A tyrosine on a helix stands out among the polar side chains and leucines of this binding site. It belongs to the target, an HTH araC/xylS-type domain-containing protein from Oleiphilus sp. HI0043, and the binder is a nanobody. Nothing here is measured experimentally: structures and binding effects alike are computational predictions.

Target sequence: MPLEWKAITCVSADPVTAEMAAQQCKNELNRLMESRTLSDKVNELILSSVQFELSLEQTAKTLYMSKSTLIRKLKQEGKTFKLLMEDAKKKNAQYLLKKTDQKIDVIALQLGYEDVSNFGRSFKRWFGCAPSQYREG

Starting nanobody: QVQLVESGGGLVQAGGSLRLSCAASGSTSGIRSVGWYRQAPGKERELVAAIIFIYNPTYYADSVKGRFTISRDNAKNTVYLQMNSLKPEDTAVYYCAARDPYRFLVYWGQGTQVTVSS

Modelled complex:
């Protein structure tokens, strides 16, 4: 789990104080984004995307660089866009299976898979078991 | 808790325009993106457009690119979908979904019907 996500989770007992605390966590995230590696910025965009619908081209444009520059700079950090995307999907899949009651086909859709079979294949490759077995075990 | 309310749907002639609104209320400070989905009768729900609140990159499905524009009014906690040059194939129930990556949650609205007649 990225450090900034842990630092952002703030709890308050009263609604006004809760909103002020949430704004403070948002401001802290923005500060951390400004000081982070390129991989961290790319990971934040991936995690914020809807259904993980974010291409390498769109990511490069958003960060004011060419596709080839983004690839090169990520490689200098030992990363690829594909690896970052896959890691984000793994973490989201684990959370959704263990911490929610969402049906597996809904989870597959949220992670950008066309169907449950494609999600199941990826999940088994990552964790060695089917999503349903993971949820129950 | 976040509640989303879609509005702006209705009946429109082919070639016409509609603007959908997705108004968010509740504990919205953790929301980082909004997507518009649609579901036609007998079809699966599909992502049509999305906006990420960090740097405001947008996504559009190929079927709507150039015709639909997603935008955000931060002061009103509202995301809009401007739909121009509407076609009968755009007929569907349109849903907004908001994503809170801090909580690993997606919030859904109840949907608004868009019907495009020929």
């Amino acid at each position: 789990m990225p450090l900034e996500w842990k630092a952002i989770t703030c709890v308050s007992a009263d609604p006004v104080t809760a909103e002020m605390a949430a704004q403070q966590c948002k401001n802290e995230l923005n500060r951390l984004m400004e000081s982070r590696t390129l991989s961290d910025k790319v990971n934040e965009l991936i995690l914020s995307s809807v259904q993980f619908e974010l291409s390498l081209e769109q990511t490069a444009k958003t960060l004011y660089m060419s596709k080839s520059t983004l690839i090169r700079k990520l490689k200098q950090e030992g990363k690829t866009f594909k690896l970052l995307m896959e890691d984000a999907k793994k973490k989201n899949a684990q959370y959704l299976l263990k911490k929610t009651d969402q049906k597996i086909d809904v989870i597959a859709l949220q992670l950008g898979y066309e169907d449950v079979s494609n999600f199941g294949r990826s999940f088994k490759r990552w964790f060695g078991c089917a999503p349903s077995q993971y949820r129950e075990g | 808790q976040v509640q989303l309310v879609e509005s702006g749907g209705g009946l429109v002639q082919a070639g016409g325009s509609l603007r959908l609104s997705c108004a968010a209320s509740g504990s919205t400070s953790g929301i980082r993106s909004v997507g518009w989905y649609r579901q036609a009768p007998g079809k699966e729900r599909e992502l049509v457009a999305a906006i990420i609140f960090i740097y405001n990159p947008t996504y559009y499905a190929d079927s709507v690119k150039g015709r639909f524009t997603i935008s955000r009014d931060n002061a009103k906690n509202t995301v809009y979908l401007q739909m121009n040059s509407l076609k009968p194939e755009d007929t569907a129930v349109y849903y907004c979904a908001a994503r809170d990556p801090y909580r690993f949650l997606v919030y859904w609205g109840q949907g608004t019907q868009v019907t495009v007649s020929s």

Numbering is sequential along each chain, rather than by an antibody scheme. Initially, the nanobody's CDR1 loop meets target Ser48, CDR2 lies against target Glu44, Ser48, Ser49 and Thr62, and CDR3 reaches target Leu47, Asn92 and Tyr95. Each variant is made from, and compared with, the best design so far, called the working design.

## Variant 1: S29A and R32K

In CDR1, Ser29 has no stable target contact, while Arg32 rests against target Ser48. Together, S29A and R32K are predicted to boost binding, and both are carried forward. Ala29 remains free of the target, Lys32 keeps the Ser48 contact, and binder Tyr102 now meets target Leu47. That added packing may help, but neither mutation can be credited alone.

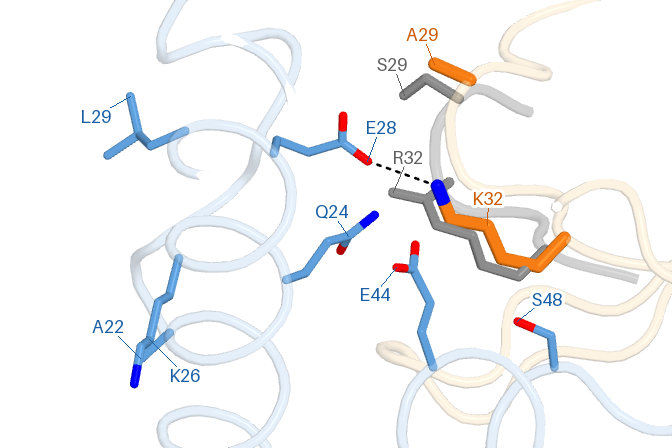
R32K and S29A, with old side chains in gray, new ones in orange, and target residues, including Glu44 and Ser48, in blue. These views use one predicted model apiece and draw its polar contacts as dashes; the description keeps to bonds found in a majority of the models.

## Variant 2: L105Q

L105Q puts a polar amide in place of a CDR3 leucine that has no lasting target contact. The variant is a better predicted binder and becomes the working design. Gln105 has no steady partner either, but contacts change elsewhere. Binder Ser33 gains packing against target Ser49 and a hydrogen bond to the Val50 backbone, and binder Leu47 meets target Glu53. Meanwhile, binder Tyr55 and Tyr102 release target Leu63 and Leu47, respectively. The benefit appears to be indirect.

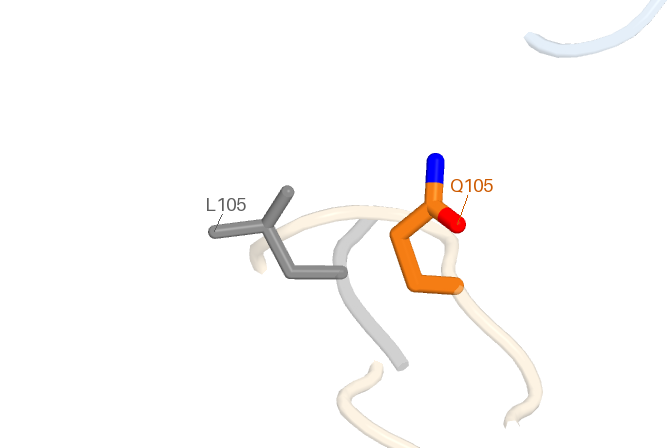
L105Q, with no target residue near enough to be drawn.

## Variant 3: F104L

Phe104 in CDR3 lies against target Asn92 and Tyr95, and F104L trades its ring for a branched chain. This is predicted to diminish binding, so Phe104 stays. Leu104 touches target Met20 and Tyr95 but not Asn92, and binder Ser33 and Arg99 lose hydrogen bonds to the target backbone at Val50 and Leu47. A flat ring probably covers this patch better than leucine, although both are hydrophobic.

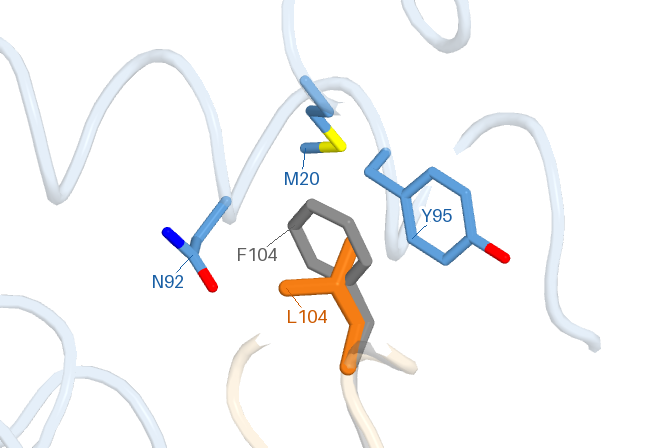
F104L near target Met20, Asn92 and Tyr95, with the old binder laid onto the new pose.

## Variant 4: G35S and I54L

G35S adds a small side chain in CDR1, where Gly35 only grazes target Val50. I54L reshapes a CDR2 residue that contacts target Glu44. The pair is predicted to bind better, and both mutations enter the working design.

Ser35 still only grazes Val50, whereas Leu54 reaches target Lys41, Glu44 and Leu45. The nanobody shifts: its Tyr55 gains a hydrogen bond to target Lys41, its Lys32 moves from target Ser48 to Glu44, and its Ser33 settles against target Ser48, leaving Ser49 and Val50. Leucine branches farther from the backbone than isoleucine, which may suit this helix, where even charged residues offer hydrocarbon stems for packing. This variant does not separate the two mutations, however.

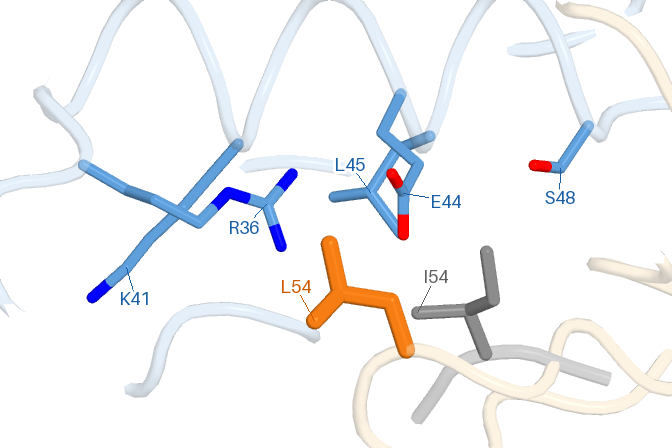
I54L beside target Arg36, Lys41, Glu44, Leu45 and Ser48.

## Variant 5: Y55H

Tyr55 in CDR2 hydrogen-bonds to target Lys41 and nestles against Lys41, Thr62 and Leu63. With Y55H, the nanobody is predicted to bind far worse, and the mutation is dropped. His55 touches target Thr62 and Tyr64 instead, while binder Ile52 and Leu54 lose target Ser49 and Glu44, respectively. The smaller ring probably cannot reproduce tyrosine's combination of broad packing and a far-reaching hydroxyl.

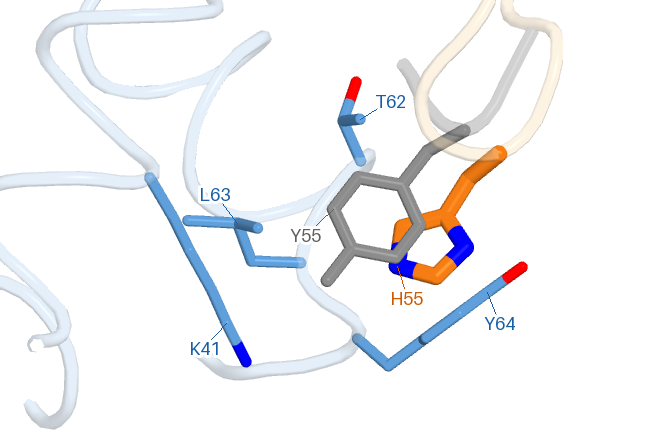
Y55H with target Lys41, Thr62, Leu63 and Tyr64.

## Variant 6: K32N and Y102F

K32N removes a positive charge beside target Glu44. Y102F removes the hydroxyl from a CDR3 tyrosine that, in the working design, hydrogen-bonds to the same glutamate and leans on target Leu47. The result is a much poorer predicted binder and is set aside. Its placement on the target is too uncertain to assign contacts, though weakening both interactions with Glu44 is a plausible cause.

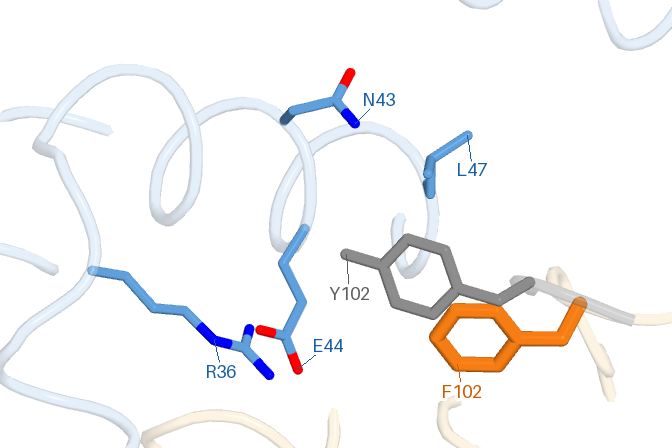
Y102F near target Arg36, Asn43, Glu44 and Leu47.

## Variant 7: Y55H and Y102D

Y55H replaces the binder tyrosine at target Lys41, Thr62 and Leu63, and Y102D replaces the one at target Glu44 and Leu47. These mutations are predicted to diminish binding sharply, and neither is kept. No reliable arrangement of the complex emerges. Y55H is already costly alone, so aspartate's share is unknown, although its charge could repel Glu44.

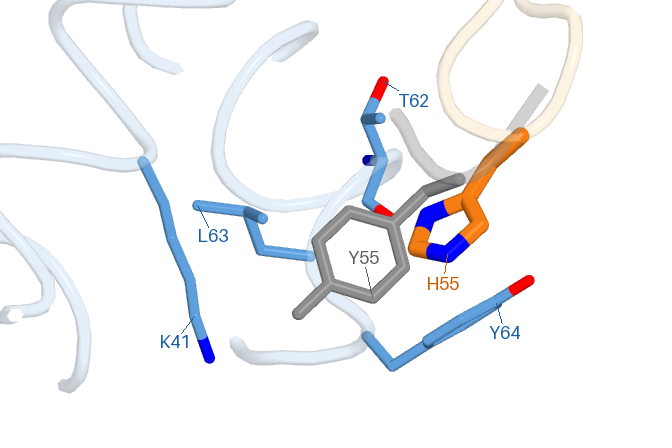
Y55H among target Lys41, Thr62, Leu63 and Tyr64.

## Variant 8: K32L

K32L changes only the CDR1 lysine lying against target Glu44. This variant is predicted to bind much worse, so lysine remains. Leu32 still touches Glu44, but binder Gln105 loses a hydrogen bond to target Tyr95 that is present in the working design. Contact alone seems insufficient at position 32, where a positive charge probably complements the glutamate.

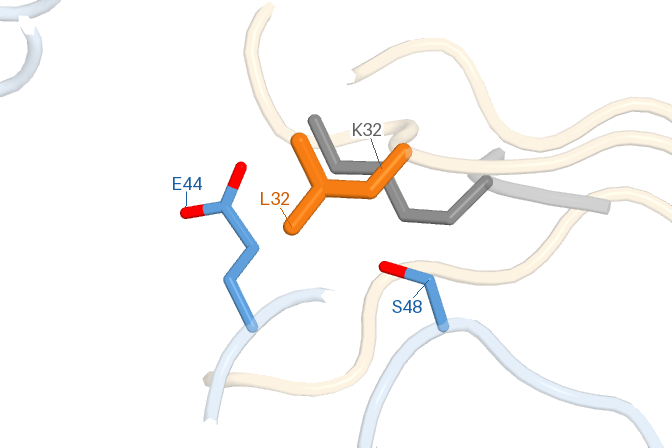
K32L next to target Glu44 and Ser48.

## Variant 9: S33N and F104Y

S33N enlarges a CDR1 serine that sits against target Ser48 and hydrogen-bonds to its backbone. F104Y adds a hydroxyl to the binder ring at target Asn92 and Tyr95. The combination is a far poorer predicted binder and is discarded. With no dependable pose to inspect, crowding at either position is only a possible explanation.

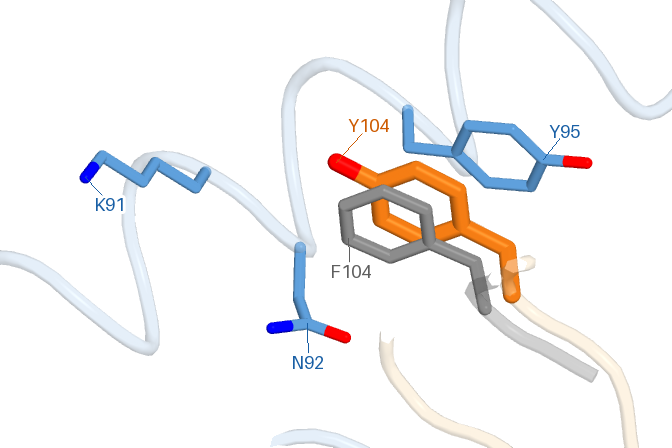
F104Y near target Lys91, Asn92 and Tyr95, with the variant laid onto the earlier design's pose.

## Variant 10: Y102R and F104G

Two CDR3 rings change here: Y102R replaces the one at target Glu44 and Leu47, and F104G the one at target Asn92 and Tyr95. The mutations are predicted to diminish binding greatly, leaving the working design unchanged. The new contacts cannot be established. Arginine could in principle pair with Glu44, but glycine has no side chain to pack and may also loosen the loop.

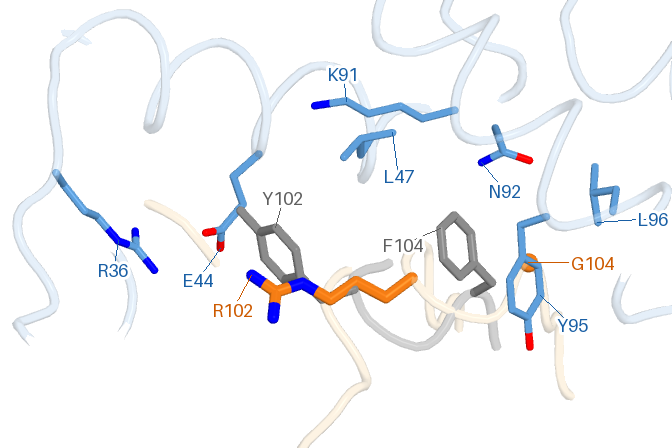
F104G and Y102R with target residues including Glu44, Leu47, Asn92 and Tyr95.

## Variant 11: S35A and Y55D

S35A takes the hydroxyl from a binder serine that brushes target Val50, while Y55D puts a short acid in place of the ring at target Lys41, Thr62 and Leu63. Predicted to bind far worse, this variant is not retained, and its position on the target is unresolved. Given the Y55H result, losing tyrosine is the likelier cause, even though aspartate might attract Lys41.

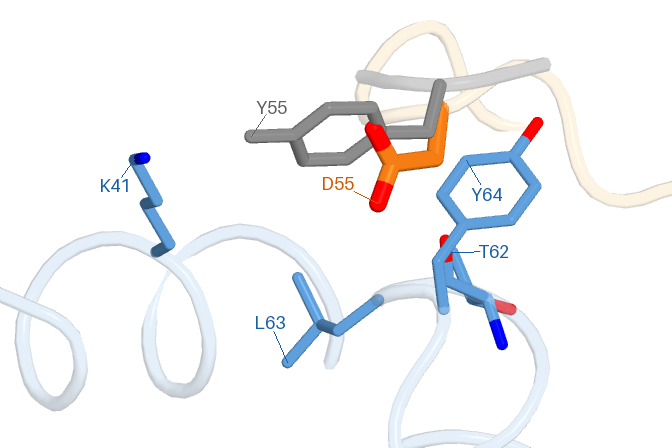
Y55D near target Lys41, Thr62, Leu63 and Tyr64, with the variant superimposed on the earlier design's pose.

## Variant 12: P57Y

Pro57 in CDR2 rests on target Thr62. P57Y gives a much poorer predicted binder, so proline stays. Tyr57 keeps Thr62, adds packing against the target's Leu54 and hydrogen-bonds to target Gln58. These contacts do not explain the loss; perhaps proline's constrained backbone helps hold CDR2 in shape.

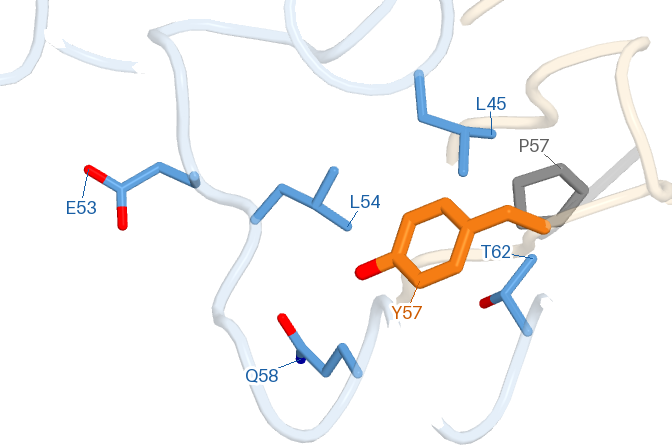
P57Y with target Leu45, Glu53, Leu54, Gln58 and Thr62.

## Variant 13: L54I and R99V

L54I restores isoleucine where binder Leu54 spans target Lys41, Glu44 and Leu45, and R99V shortens a CDR3 residue that touches target Ser48. The pair is predicted to bind much worse and is left behind.

Ile54 reaches only Glu44, while Val99 meets target Ser48 and Val50. The nanobody moves, bringing its framework Tyr37 to target Val50 and Glu53 but costing binder Lys32, Ser33 and Leu47 their packing against target Glu44, Ser48 and Val50, respectively. This fits a preference for leucine at position 54, though losing arginine may matter too.

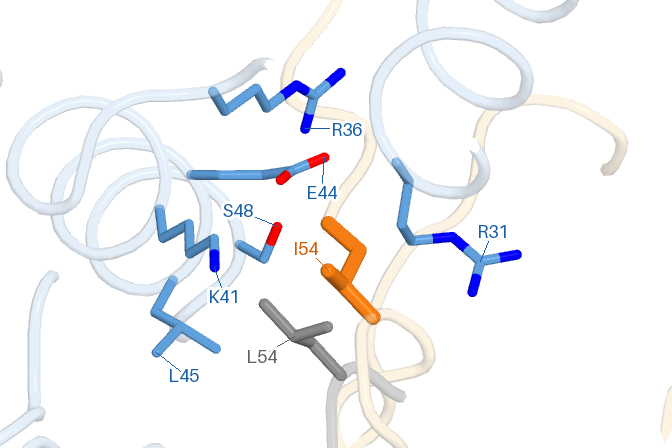
L54I with target residues including Lys41, Glu44, Leu45 and Ser48.

## Variant 14: L54R and F104L

L54R brings a positive charge to the binder position facing target Lys41, Glu44 and Leu45, while F104L removes the ring at target Asn92 and Tyr95. Together they are predicted to diminish binding severely, and both are dropped. The modelled complex is too uncertain to interpret. Because F104L alone costs less in an earlier working design, arginine may add a penalty through its bulk or repulsion from Lys41.

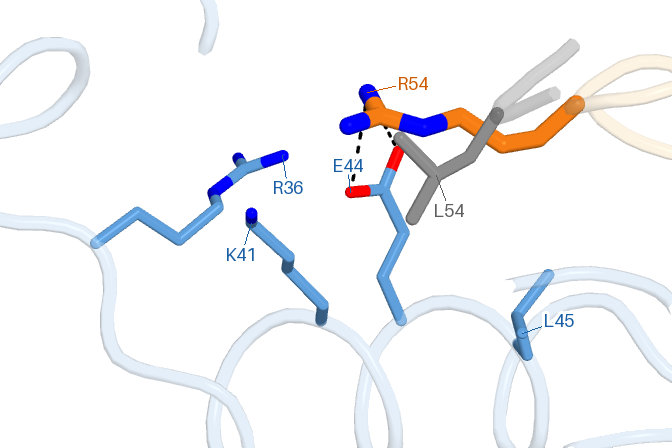
L54R beside target Arg36, Lys41, Glu44 and Leu45.

## Variant 15: Y102V

Y102V changes only the CDR3 tyrosine that hydrogen-bonds to target Glu44 and covers target Leu47. The variant is a poorer predicted binder, and tyrosine is retained. Val102 makes no persistent target contact, probably because it is too short and has no hydroxyl.

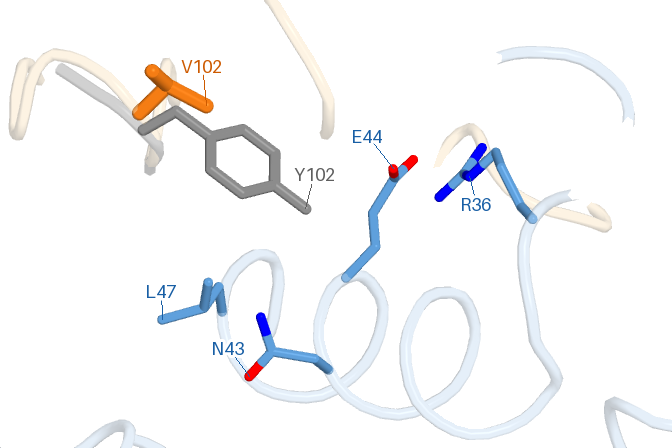
Y102V with target Arg36, Asn43, Glu44 and Leu47.

## Variant 16: K32E and S33R

K32E reverses the binder's charge beside target Glu44, and S33R puts a long side chain where serine bonds to the backbone of target Ser48. This nanobody is predicted to bind far worse and is not adopted. No trustworthy pose is available, but charge repulsion and crowding are both reasonable suspects.

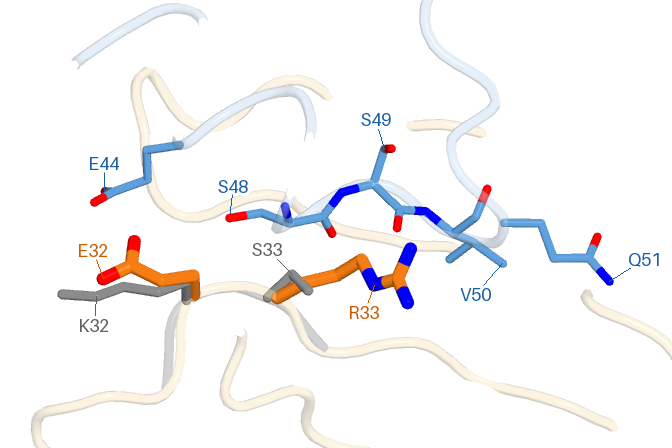
S33R and K32E near target Glu44, Ser48, Ser49, Val50 and Gln51, with the variant laid onto the earlier design's pose.

## What the target wants

The best design overall is variant 4, which carries S29A, R32K, G35S, I54L and L105Q. It is predicted to bind far better than the starting nanobody, and its interface is modelled with confidence.

Final sequence: QVQLVESGGGLVQAGGSLRLSCAASGSTAGIKSVSWYRQAPGKERELVAAIIFLYNPTYYADSVKGRFTISRDNAKNTVYLQMNSLKPEDTAVYYCAARDPYRFQVYWGQGTQVTVSS

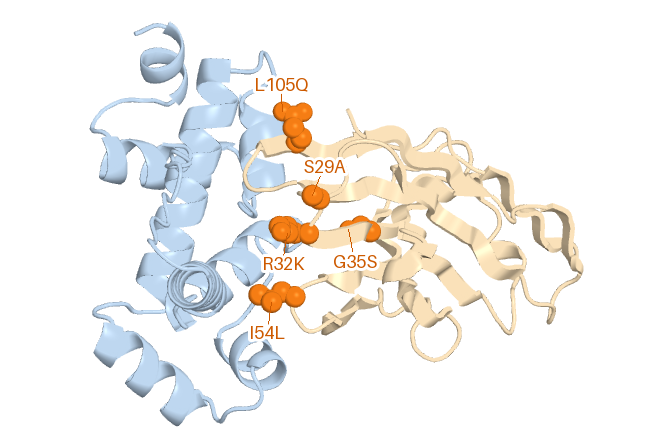
The whole final complex, with the target in pale blue, the binder in pale orange, and side chains that differ from the start as orange spheres.

The predictions favor a binder that surrounds target Glu44 with a positive side chain at position 32, leucine at 54 and tyrosine at 102. They also favor tyrosine at binder position 55 to span target Lys41, Thr62 and Leu63, proline at 57, and phenylalanine at 104 against target Asn92 and Tyr95. Glutamine is preferred to leucine at 105, and in the final model it hydrogen-bonds to target Tyr95. Binder Ser33 and Arg99 meet target Ser48, although support for them, as for binder Leu54, comes only from paired mutations.

The predictions argue against removing the charge at binder position 32, shrinking the rings at 55, 102 or 104 and, less certainly, enlarging 33 or placing a charge at 54. They also caution against trading the proline at 57 for a bulky ring, even when that ring touches more of the target.